Designing an antibody Fv against a DUF1858 domain-containing protein

This site mixes hydrophobic side chains with charged and polar groups, so a binder must cover nonpolar surface without stranding groups that need water or a hydrogen-bonding partner. The target is a DUF1858 domain-containing protein from Thermodesulfobacteriota.

Target sequence: MSQGEAKQGLSGQSIVLDVIYQHRQTEAVFKDYERQTGRCICCQSLFDTLEQAAQAHGLDLAELLARLRAAIAAGPTK

Starting Fv: VH: EVTLKESGPALVKPTQTLTLTCTFSGFSISTDGFEAGWIRQPPGKALEWLANIDSDDDKVYNPSLKNRLTISKDTSKNQVVLTMTNMDPVDTATYYCARLFENIFYVWGQGTMVTVSS VL: DIQMTQSPSSLSASVGDRVTITCLASEDISNKLAWYQQKPGKAPKLLIYAASNLLSGVPSRFSGSGSGTDYTLTISSLQPEDFATYYCQQAYSSPPTFGGGTKVEIK

HC and LC mark the binder's heavy and light chains, each numbered sequentially rather than by an antibody scheme; residues without a chain label belong to the target. Every structure, gain, loss and tie described here is computed rather than measured. Each trial makes one change to the reference, the best design so far.

Trial 1. Q: What does HC Tyr106Arg do in CDR-H3? A: The modelled interface deteriorates. Tyrosine lies against Ile15, Leu17 and Phe47 and hydrogen-bonds to Asp18, whereas arginine cannot be placed reliably. A flexible cation probably substitutes poorly for a ring on this hydrophobic patch, and tyrosine stays.

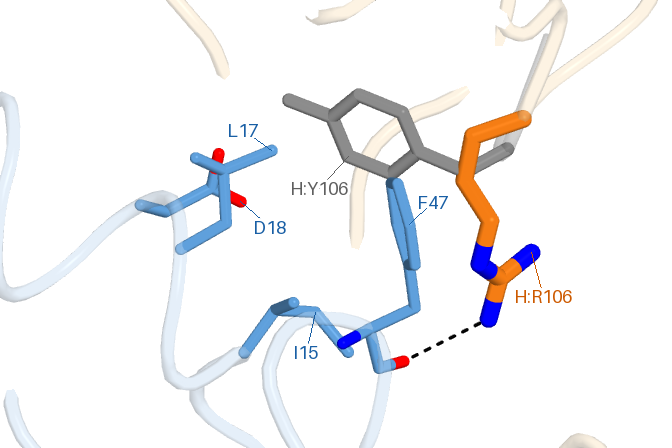
HC Tyr106Arg, with the old side chain gray, the new one orange, and target Ile15, Leu17, Asp18 and Phe47 blue. In every panel, a dashed line is a polar contact in that particular model; the text goes by what most predictions agree on, which may be fewer bonds.

Trial 2. Q: How does LC Pro95Leu fare in CDR-L3? A: It is predicted to be neutral. Neither residue touches the target consistently. The HC Gly26 backbone gains a hydrogen bond to Gln22, without evident benefit, and the reference stands.

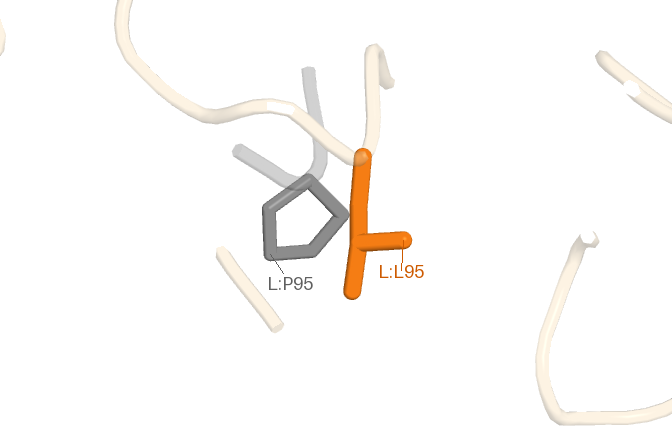
LC Pro95Leu, with no target residue near enough to draw.

Trial 3. Q: What follows from HC Ile104Val in CDR-H3? A: The calculation shows no clear preference. Both side chains rest on Phe47, suggesting that isoleucine's extra carbon contributes little. The change is not kept.

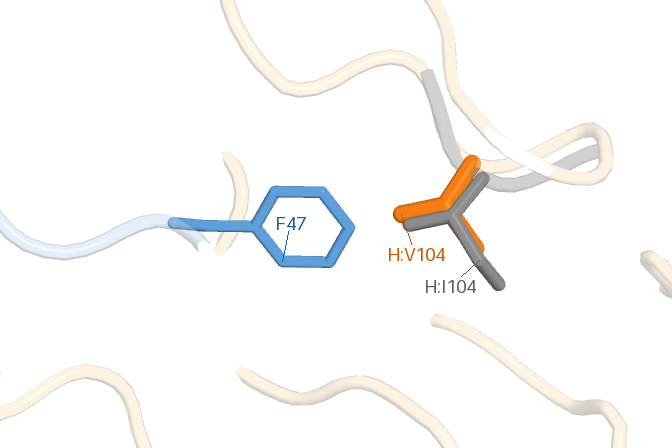
HC Ile104Val beside target Phe47.

Trial 4. Q: What about HC Ile104Thr at the same position? A: The predicted effect is neutral, and isoleucine remains. Threonine also meets Phe47, so a similarly branched side chain seems sufficient even when it carries a hydroxyl.

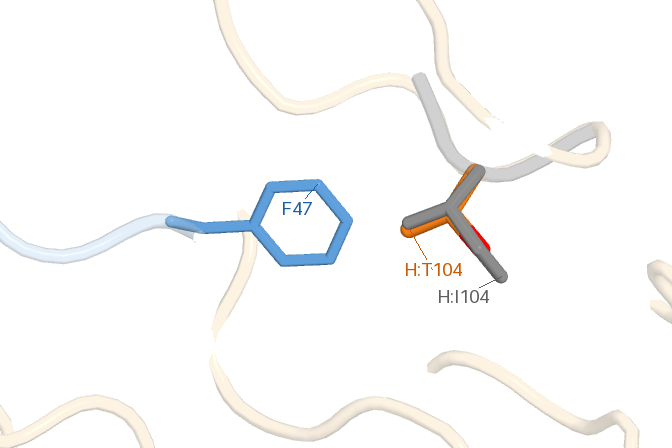
HC Ile104Thr beside target Phe47.

Trial 5. Q: What does HC Asp32Asn do in CDR-H1? A: The modelled interface holds about level. Aspartate makes a salt bridge and a backbone hydrogen bond to Arg24, while asparagine only grazes Tyr21 and Arg24. That charge pair apparently adds little, perhaps because water competes for it. Aspartate stays.

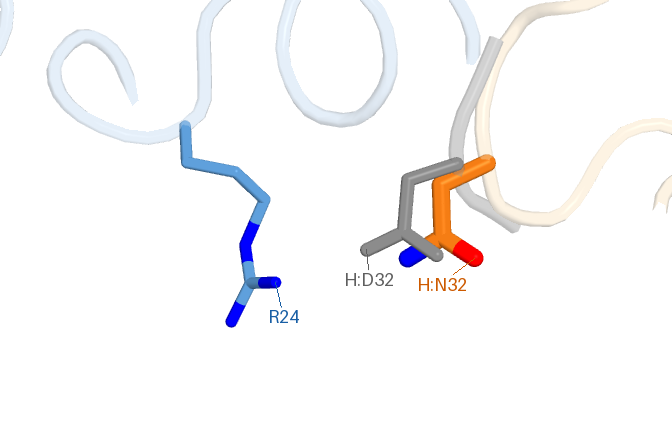
HC Asp32Asn with target Arg24.

Trial 6. Q: How does LC Leu55Ile fare in CDR-L2? A: It is predicted to be neutral and is not adopted. Either isomer contacts Phe47, although LC Leu46 loses its own contact with that ring. The branching seems to matter little.

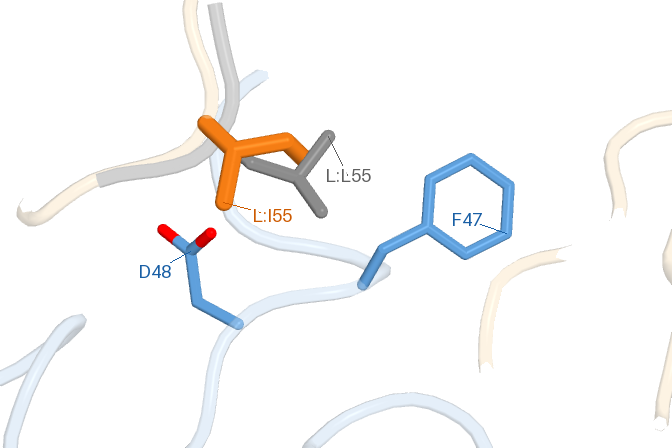
LC Leu55Ile with target Phe47 and Asp48.

Trial 7. Q: What follows from HC Gly33Arg in CDR-H1? A: The modelled interface improves, making this the reference. Glycine hardly reaches Tyr21 or Arg24; arginine lies against Tyr21, though near the like charge of Arg24. HC Asp32 loses its Arg24 salt bridge and gains contact with Gln22, while HC Thr31 leaves Tyr21. Covering the aromatic ring with a long side chain plausibly outweighs the costs.

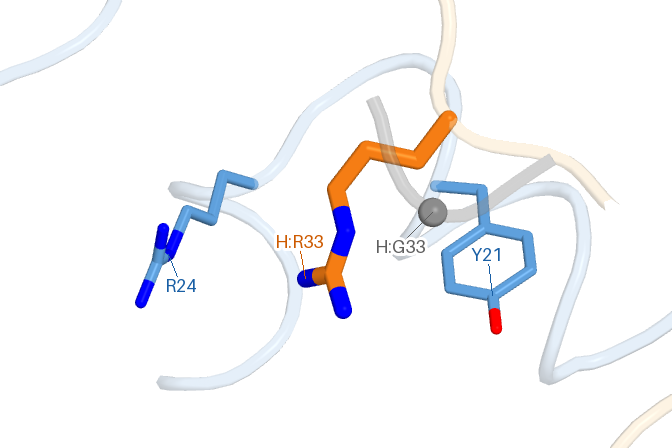
HC Gly33Arg with target Tyr21 and Arg24.

Trial 8. Q: What does LC Tyr49Trp do in the framework? A: It is favored by the calculation and carried forward. Tyrosine touches Phe47 and hydrogen-bonds to the Cys43 backbone. Tryptophan gives up that bond but spreads across Cys43, Gln44, Leu46 and Phe47, so broader packing probably explains the gain.

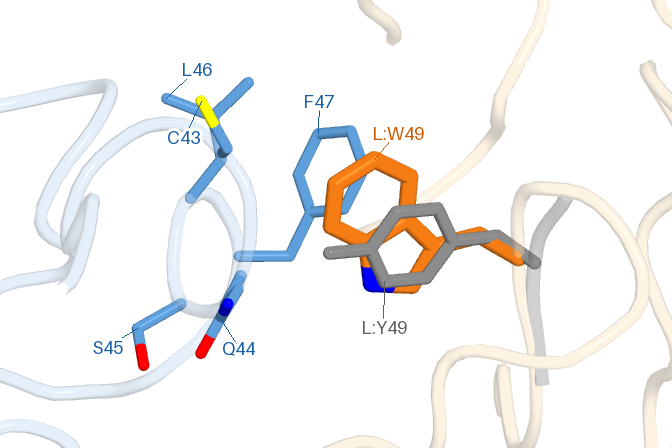
LC Tyr49Trp with target Cys43, Gln44, Ser45, Leu46 and Phe47.

Trial 9. Q: How does HC Ile104Val fare in the current reference? A: The predicted effect is again neutral. Contact with Phe47 persists, and HC Asp32 loses a hydrogen bond to Gln22 at no apparent cost. Isoleucine is retained.

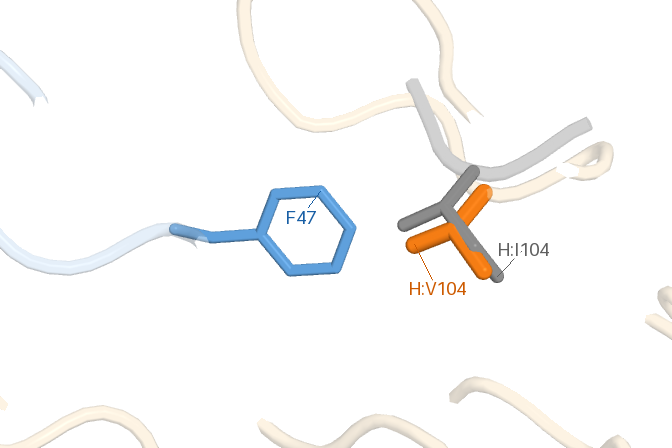
HC Ile104Val next to target Phe47.

Trial 10. Q: What follows from LC Leu55Val in CDR-L2? A: It is predicted to be deleterious, so leucine stays. In this reference leucine only brushes Phe47 and Asp48, as does valine, and LC Ser56 gains contact with Asp48. These contacts do not explain the loss, although the tolerance of isoleucine suggests that size matters.

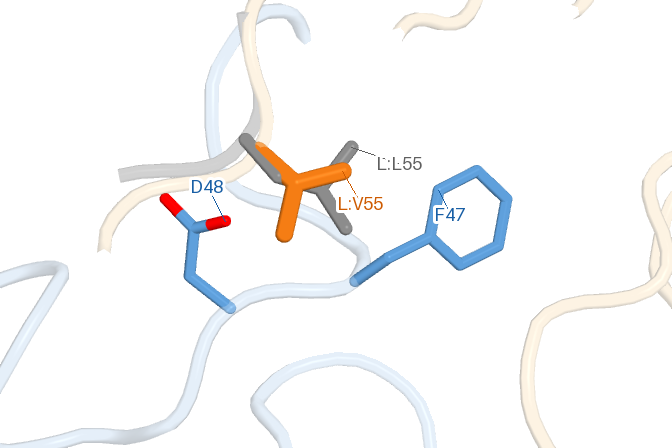
LC Leu55Val with target Phe47 and Asp48.

Trial 11. Q: What does LC Ser56Gly do in CDR-L2? A: The predicted effect is positive, and glycine joins the reference. Serine hydrogen-bonds to Asp48 through backbone and side chain, and rests against Gln52. Glycine bonds to both through its backbone, while LC Leu55 settles onto Phe47. Removing the side chain may let the loop sit closer.

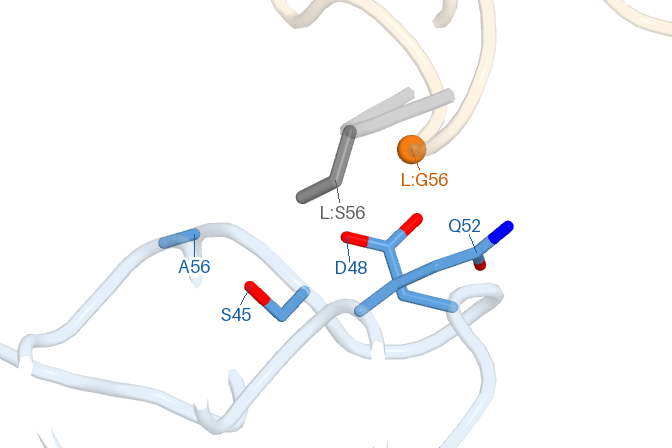
LC Ser56Gly with target Ser45, Asp48, Gln52 and Ala56.

Trial 12. Q: How does HC Phe101His fare in CDR-H3? A: The calculation rates it about equal, and phenylalanine stays. Histidine keeps the contacts with Leu17 and Phe47, drops Leu46 and hydrogen-bonds to Tyr21. A backbone hydrogen bond between HC Gly26 and Gln8 also disappears. The new polar contact may offset these losses.

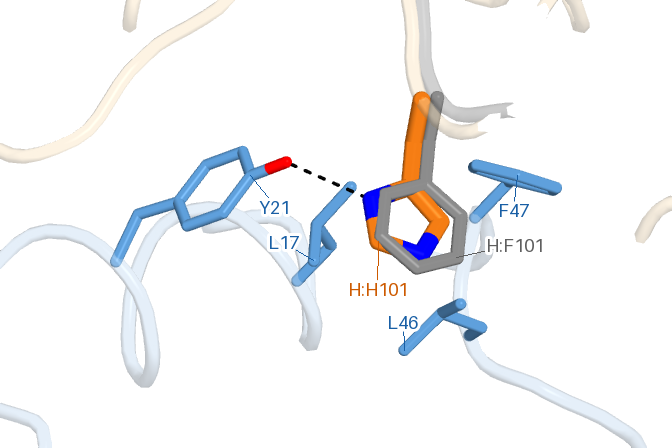
HC Phe101His with target Leu17, Tyr21, Leu46 and Phe47.

Trial 13. Q: What follows from HC Arg99Asn in CDR-H3? A: It is disfavored by the calculation and discarded. Arginine forms a salt bridge with Asp18, which the short, uncharged asparagine scarcely reaches, and this is the likely cause. HC Gly26 also loses Gln8, and HC Asp32 loses Gln22 and a salt bridge to Lys7. New contacts from HC Phe27 to Asp18 and HC Thr31 to Gln22 do not compensate.

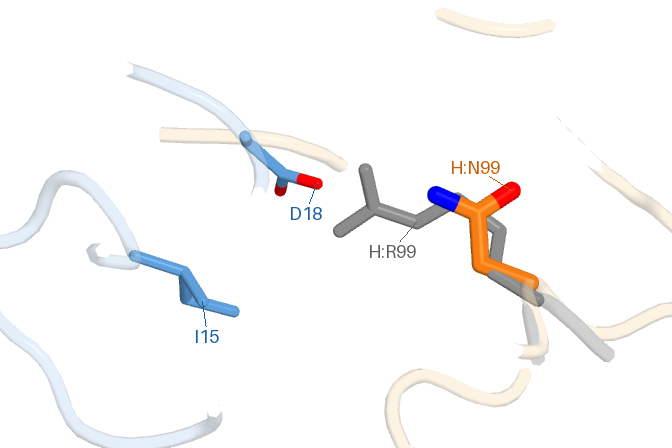
HC Arg99Asn with target Ile15 and Asp18.

Trial 14. Q: What does HC Tyr106Asn do in CDR-H3? A: The modelled interface deteriorates sharply, and the reference stands. Asparagine keeps only Phe47, losing Ile15, Leu17 and the hydrogen bond to Asp18; the bond from HC Gly26 to Gln8 goes too. Together with the arginine result, this suggests that the position needs tyrosine's broad ring, perhaps with its hydroxyl.

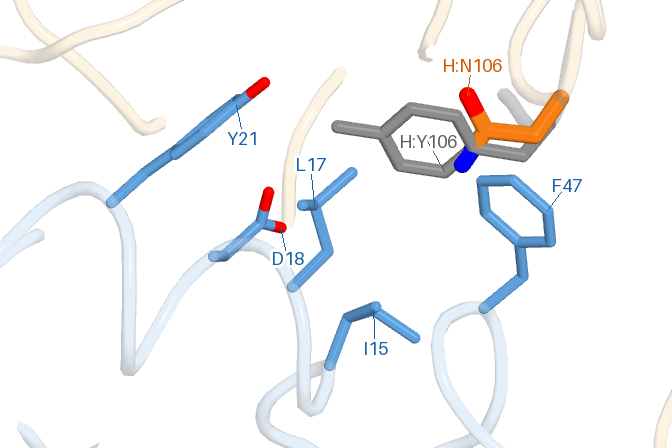
HC Tyr106Asn with target Ile15, Leu17, Asp18, Tyr21 and Phe47.

Trial 15. Q: How does HC Phe27Asn fare in CDR-H1? A: It is predicted to be neutral and is not kept. Phenylalanine leans on Gln22, which asparagine merely skims. HC Val2 gains contact with Asp18, while HC Gly26 loses its bond to Gln8 and HC Asp32 its bridge to Lys7. This ring appears dispensable.

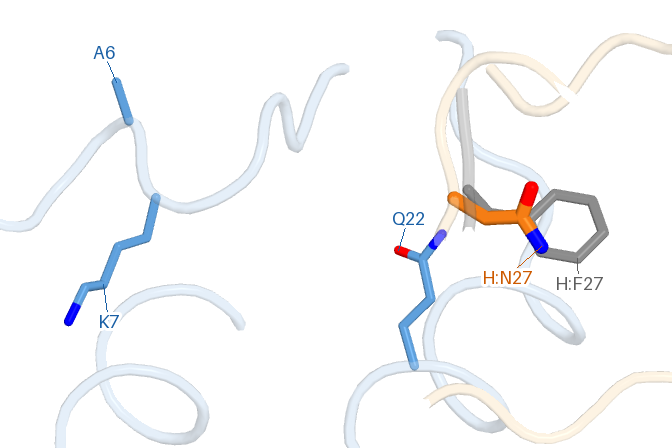
HC Phe27Asn with target Ala6, Lys7 and Gln22.

The best design combines HC Gly33Arg, LC Tyr49Trp and LC Ser56Gly. The calculation favors it by a wide margin over the start, though its interface is predicted with only moderate confidence.

Final Fv: VH: EVTLKESGPALVKPTQTLTLTCTFSGFSISTDRFEAGWIRQPPGKALEWLANIDSDDDKVYNPSLKNRLTISKDTSKNQVVLTMTNMDPVDTATYYCARLFENIFYVWGQGTMVTVSS VL: DIQMTQSPSSLSASVGDRVTITCLASEDISNKLAWYQQKPGKAPKLLIWAASNLLGGVPSRFSGSGSGTDYTLTISSLQPEDFATYYCQQAYSSPPTFGGGTKVEIK

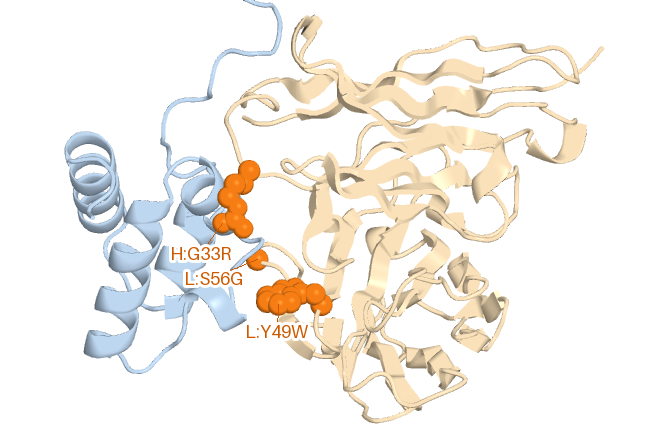
The final complex, with the target pale blue, the binder pale orange and the changed side chains as orange spheres.

What does this target want from a binder? The predictions favor tyrosine at HC 106, spanning Ile15, Leu17 and Phe47 while bonding to Asp18, and arginine at HC 99 to pair with that same aspartate. They also favor a large aromatic at LC 49 beside Phe47, arginine at HC 33 against Tyr21, and glycine at LC 56, whose backbone meets Asp48 and Gln52.

The modelled interface tolerates valine or threonine at HC 104, histidine at HC 101, and asparagine at HC 27 or HC 32. The predictions argue against replacing the HC 106 ring with a nonaromatic polar side chain, giving up the Asp18 salt bridge, or shrinking LC 55 to valine.